Client: A tryptophan sits on a helix at the site I want to bind, in a pyrin domain-containing protein from Catarrhini.

Target: MTSPQLEWTLQTLLEQLNEDELKSFKSLLRALPLEDVLQQTRWSEVEEADGKKLAEILIHTSSENWIRSATVTVLEEMNLTELCKMAKAEMLVRPPP

My 93-residue starting minibinder: NDSIEGLSPGERERRRKRLQILIVAILLTIGRLLMAAAATKDKRLSRKYVRIARKLLKRGNRYARQLKRTGNAPIKKTKRLLRRARKAIREAQ

This is the structural model for those sequences.
Amino acid sequence: MTSPQLEWTLQTLLEQLNEDELKSFKSLLRALPLEDVLQQTRWSEVEEADGKKLAEILIHTSSENWIRSATVTVLEEMNLTELCKMAKAEMLVRPPP
Amino acid sequence: NDSIEGLSPGERERRRKRLQILIVAILLTIGRLLMAAAATKDKRLSRKYVRIARKLLKRGNRYARQLKRTGNAPIKKTKRLLRRARKAIREAQ
Repeated sequence: MTSPQLEWTLQTLLEQLNEDELKSFKSLLRALPLEDVLQQTRWSEVEEADGKKLAEILIHTSSENWIRSATVTVLEEMNLTELCKMAKAEMLVRPPP
Repeated sequence: NDSIEGLSPGERERRRKRLQILIVAILLTIGRLLMAAAATKDKRLSRKYVRIARKLLKRGNRYARQLKRTGNAPIKKTKRLLRRARKAIREAQ
């Protein structure tokens, strides 16, 4: 289901976050409607995860579409403008309306 | 050049952030090239993609050295990602 390119991209982006930013990312991520496996079985692992581990958890618990949307949404909410722009280019390829 | 002597703290921080963004862009592009190389049946095109990825990795390593000189940079994570890219390129050759 989930492409190797998505895991590559997610790990690359999440590892750019410092400790405070990663904590903020996790907090905002928790505010989203989480997929059942993540909410029920692996959320406790998220609290201890570095960027690499968080990418692995998301890849194994959540759909590709959810991961793409959630990542862009949270980075945008954090005002990480350049990182969000790169995430949009890699994760959300949408034609104009 | 990559000199940081004489830079104000604000100028050093902007250079640090620019280098981090350039390295991320390089890493993302390498990932796309390697996936494209794996997906195509055209062996000449596949080898071209891997060759471009290798050139980008060399550039990424140069930017990482410049990033290290700026101080207060996440160089350990950056080097880990560059090593991941090097391994992936070797496996694609």

Consultant: That is target W8, which the binder's first and third helices both touch. The site continues past target T12 and Q16 to L83, M86 and E90. All structures and binding effects here are computational predictions, not measurements.

Client: Binder Q20, in helix 1, has no steady target contact. Would Q20R strengthen binding?

Consultant: Yes, it is predicted to. The arginine packs against target Q16, hydrogen-bonds to its backbone and forms a salt bridge with target E21, probably thanks to its reach and positive charge. Binder I21 and V24 also gain target L83. This becomes the parent sequence, on which further mutations are made.

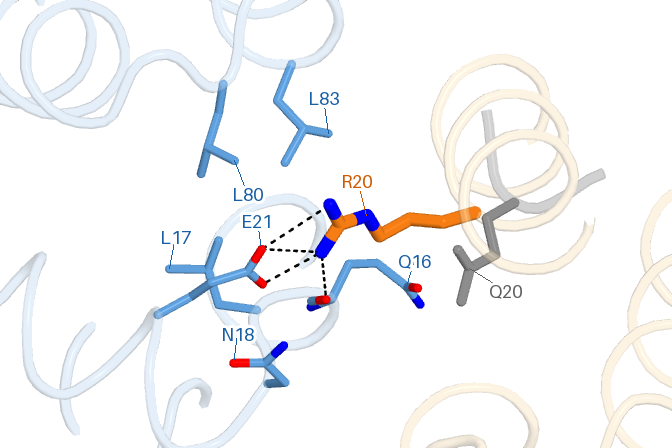
Q20R near target Q16 and E21, with the old side chain gray, the new orange and target residues blue. These views use one predicted model apiece and draw its polar contacts as dashes; only those that persist from model to model count as bonds in the text.

Client: Binder L28 packs against target T9, T12, M86 and E90, and binder A88 against target W8. Could L28H+A88V tighten the hold?

Consultant: No, a far looser hold is predicted, with no reliable bound structure. Polar histidine may suit leucine's niche poorly, or valine may crowd the tryptophan.

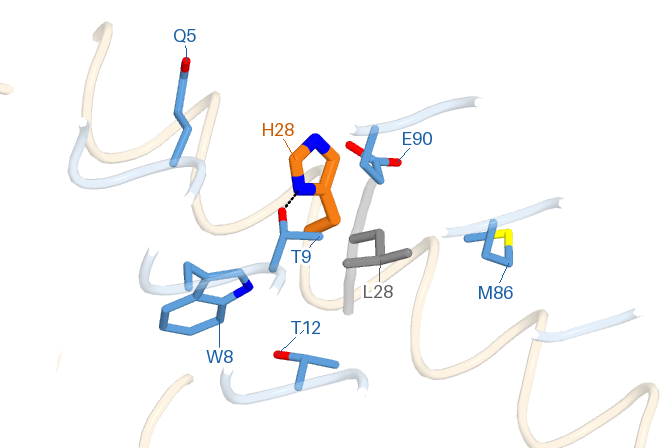
L28H amid target T9, T12, M86 and E90.

Client: Binder V24 contacts target T12, Q16, L83 and M86. Is the binder improved by V24G+A88L, again replacing the alanine against target W8?

Consultant: It appears not; predicted binding worsens greatly, and the binder cannot be placed with confidence. Glycine removes packing and favors helices poorly, while leucine adds bulk. Either could be responsible.

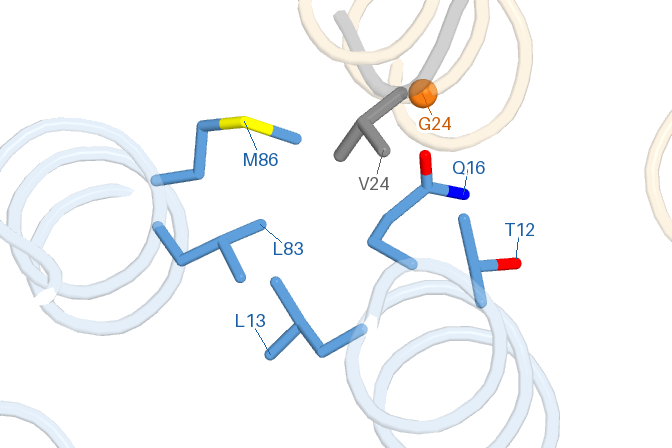
V24G beside target T12, Q16, L83 and M86.

Client: Binder M35 touches target P4 and Q5; binder R84 touches target W8 and hydrogen-bonds to Q11. Tell me whether M35Y+R84L improves affinity.

Consultant: No, predicted affinity drops. The tyrosine keeps only target Q5 and the leucine only target W8. Losing the hydrogen bond may matter, but the mutations' effects cannot be separated.

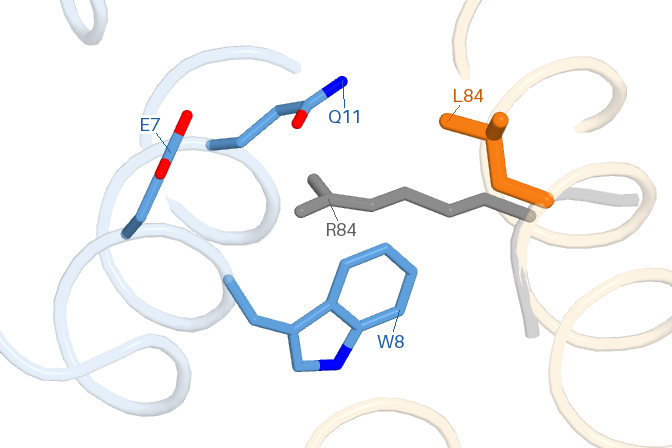
R84L near target E7, W8 and Q11.

Client: Back to binder V24, nestled among target T12, Q16, L83 and M86. Should V24L go into affinity maturation?

Consultant: No; it seems to undermine predicted binding. Leucine keeps those neighbors and adds target L13, but binder T78 loses its hydrogen bond to target Q16. Perhaps the space fits valine, and extra bulk shifts the helices.

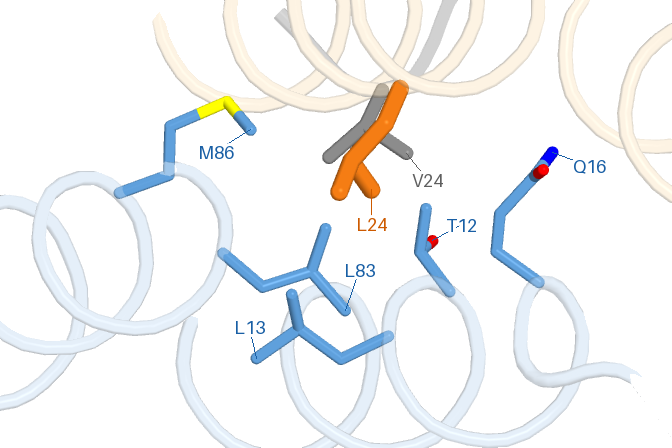
V24L among target T12, L13, Q16, L83 and M86.

Client: Binder L28 lies against target T9, T12, M86 and E90, while binder I30 grazes target W8. What is expected from L28Y+I30A?

Consultant: Probably much diminished binding, with no dependable docking. Tyrosine may be too large, or alanine may weaken the binder's own packing.

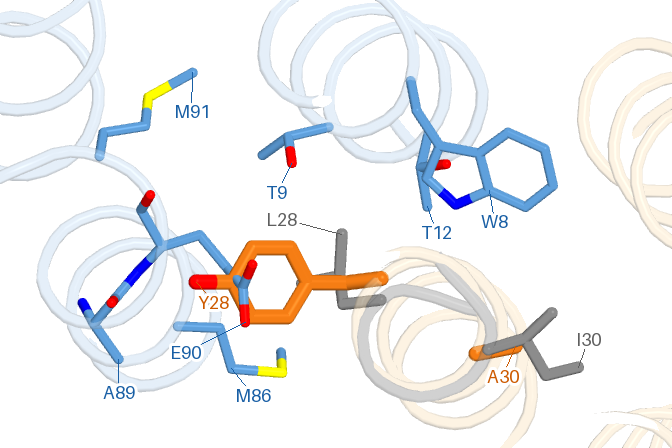
L28Y+I30A, laid onto the parent's pose, near target W8, T9, T12 and M86.

Client: Binder R20 engages target Q16 and E21. Would R20H make binding stronger?

Consultant: No, it is predicted to weaken. Histidine still packs against and hydrogen-bonds to target Q16, but the salt bridge disappears, as does the binder's packing on target L83. A shorter, mostly neutral side chain apparently cannot replace arginine.

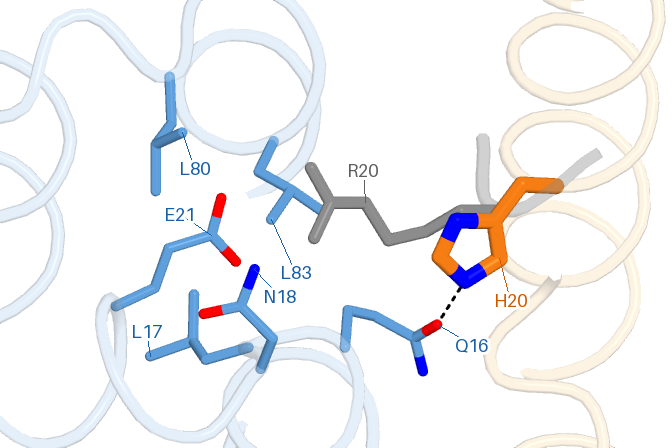
R20H near target Q16 and E21.

Client: Binder R32 forms a salt bridge with target E90, and binder A85 rests against target W8. Could R32Y+A85K give a tighter hold?

Consultant: No, the computed hold is far looser, and the placement is uncertain. Tyrosine cannot form that salt bridge, and lysine may crowd the tryptophan; this variant doesn't distinguish the two.

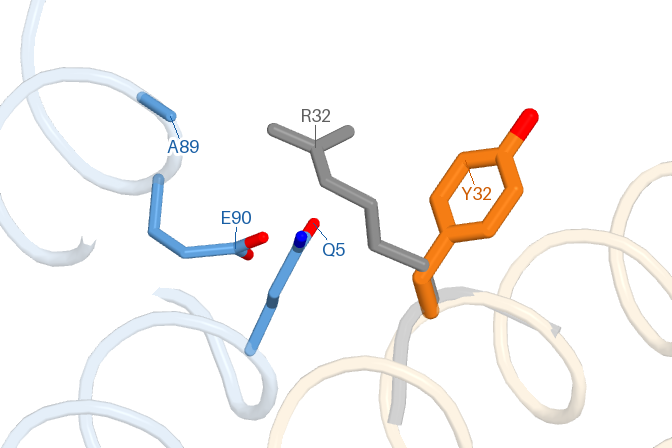
R32Y, laid onto the parent's pose, near target Q5, A89 and E90.

Client: Binder L34, in helix 1, makes no lasting target contact. Is L34K an improvement?

Consultant: It appears so in the prediction, and it joins Q20R in the parent sequence. The lysine makes no steady contact either. Elsewhere, binder L27 and L57 gain packing on target W8, and binder R20 on target L83, while binder R80 loses its salt bridge to target E15. The benefit is presumably indirect, perhaps a resettling of the helices.

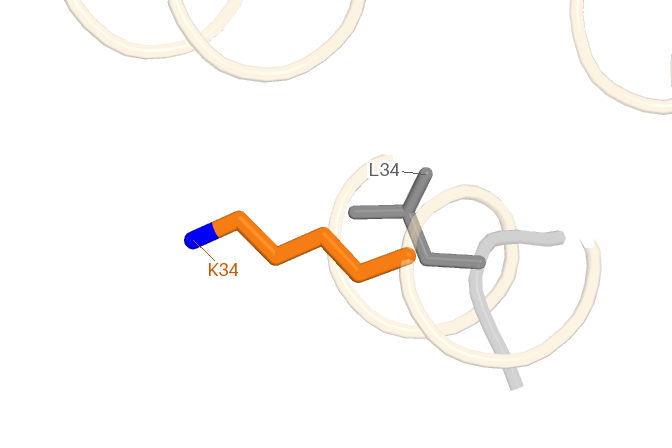
L34K, with no target residue close enough to draw.

Client: Binder L28 now touches target T9, T12 and E90, and binder G31 brushes target Q5 and W8. Does L28M+G31V improve affinity?

Consultant: No, predicted affinity drops sharply, leaving no trustworthy complex. Methionine changes the shape of a packed side chain, and valine adds bulk where the helices may need to approach closely. Neither is tested alone.

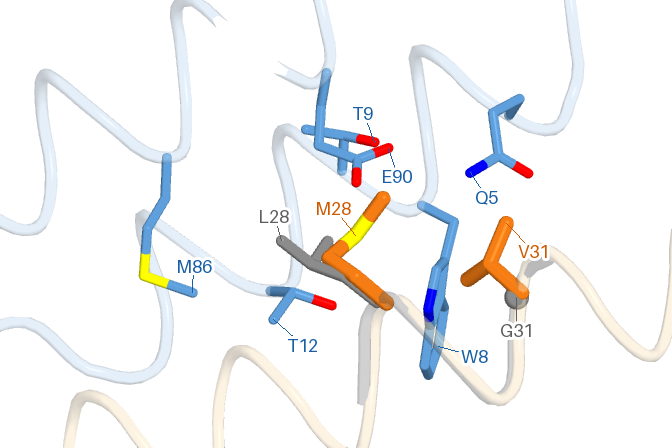
L28M+G31V, laid onto the parent's pose, near target Q5, W8, T9 and T12.

Client: Binder R20 contacts target Q16, E21 and L83, and binder L28 target T9, T12 and E90. Should R20G+L28F go into maturation?

Consultant: No; it seems to undermine predicted binding severely, and no convincing arrangement emerges. Glycine gives up arginine's side-chain interactions, and phenylalanine may fit poorly in leucine's place.

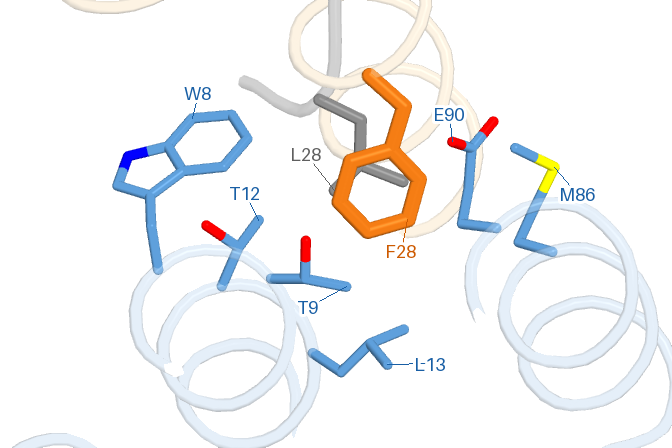
L28F near target T9, T12, M86 and E90.

Client: Binder R20 has those same partners, while binder R32 now only skims target Q5 and E90. What should I expect from R20H+R32I?

Consultant: Probably far weaker binding, without a credible bound structure. R20H alone hurt the earlier parent sequence, so it likely contributes. Removing a positive charge near target E90 may add to the damage.

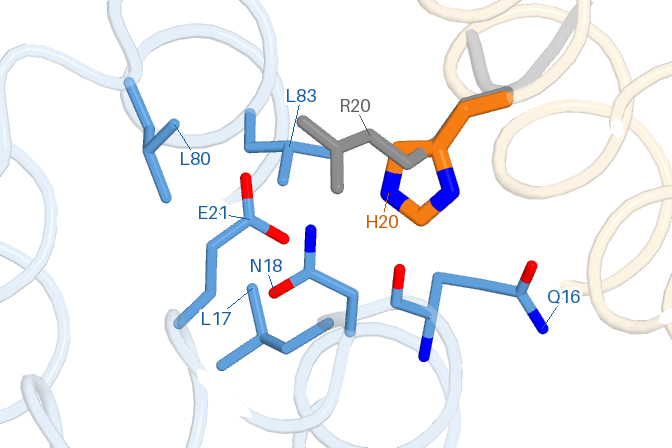
R20H, laid onto the parent's pose, near target Q16, E21 and L83.

Client: Binder I23 only just reaches target Q16. Would binding strengthen with I23L?

Consultant: No, it is predicted to weaken greatly. Leucine has no steady target contact; binder V24 loses target T12 and binder L27 loses target W8, although binder K68 gains a hydrogen bond to target L17's backbone. Isoleucine's branching may help seat helix 1, but the contacts hardly explain so large a loss.

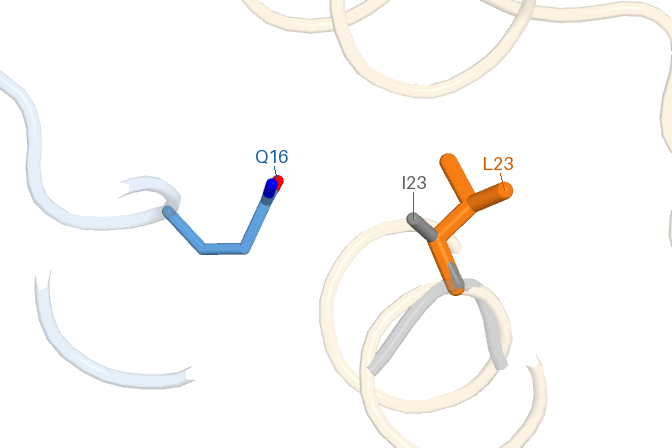
I23L beside target Q16.

Client: Given binder R32's faint contact with target Q5 and E90, could R32Y alone tighten the hold?

Consultant: No, a far looser hold is predicted, and the binder finds no reliable position. This mutation therefore suffices to do harm, and may have done so alongside A85K. Such faint contacts don't explain it, though arginine's charge may matter near the glutamate.

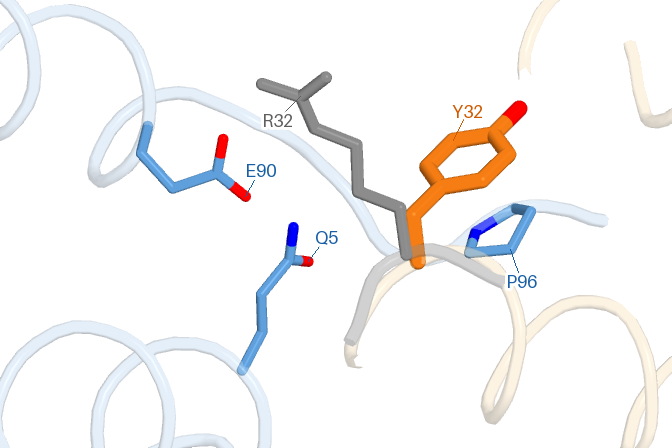
R32Y near target Q5, E90 and P96.

Client: Binder R16 lightly touches target N18 and E21. Is the binder improved by R16L?

Consultant: It appears not; predicted binding hardly changes, so the parent sequence stays. Leucine makes no steady target contact, suggesting that this peripheral arginine contributes little, unlike binder R20.

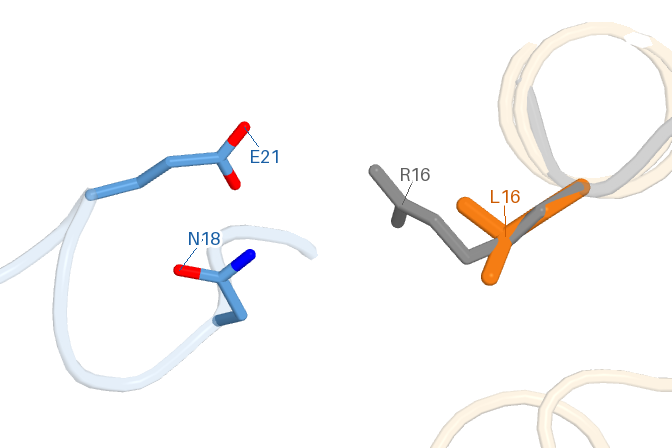
R16L near target N18 and E21.

Client: Neither binder T40, in a loop, nor binder K77, in helix 3, steadily touches the target now. Does T40L+K77A improve affinity?

Consultant: Yes, predicted affinity improves, and both enter the parent sequence. Neither new residue makes a steady target contact, so the interface doesn't explain the gain. Alanine favors helices and leucine might pack within the binder, but neither can be credited individually.

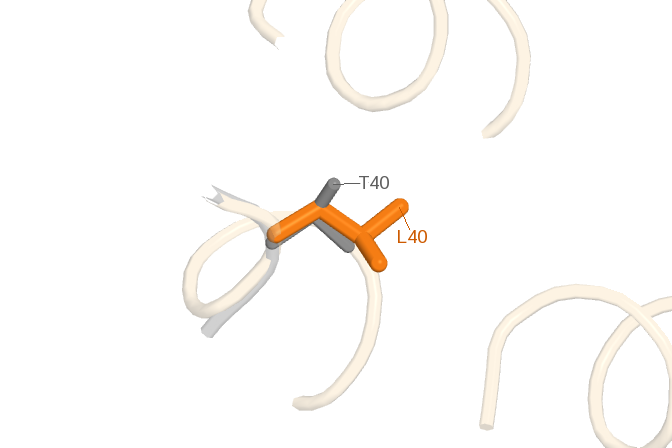
T40L, with no target residue close enough to draw.

Client: Which design is best overall?

Consultant: The one carrying Q20R+L34K+T40L+K77A. It is predicted to bind far better than the start, with a confidently modelled interface.

Its sequence: NDSIEGLSPGERERRRKRLRILIVAILLTIGRLKMAAAALKDKRLSRKYVRIARKLLKRGNRYARQLKRTGNAPIKATKRLLRRARKAIREAQ

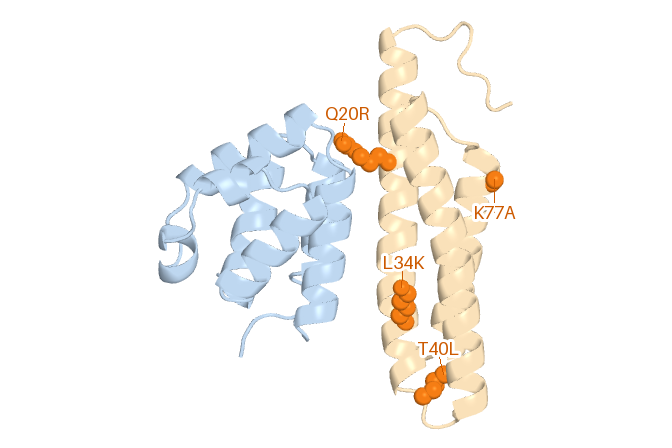
The final complex, with the target pale blue, the binder pale orange and side chains differing from the start as orange spheres.

Client: So what does this target want from a binder?

Consultant: The predictions favor an interface carried mainly by helix 1. Binder position 20 wants a long, positive side chain that pairs with target E21, hydrogen-bonds to target Q16's backbone and packs against target L83.

Beside it, they favor medium-sized hydrophobic residues: binder I21 against target E82, L83 and M86, binder V24 against target Q16 and M86, and binder L28 against target T9, T12 and E90. Binder L27 packs on target T12 and makes a backbone hydrogen bond with target W8, which binder L57 contacts from helix 2.

They also favor keeping binder I23 and R32 despite their slight contacts, and adopting L34K and T40L+K77A away from the target. They disfavor histidine at binder position 20, leucine at 23 or 24, and tyrosine at 32. Replacing binder L28, or enlarging binder G31, A85 or A88 near target W8, looks risky, although that evidence comes only from paired mutations.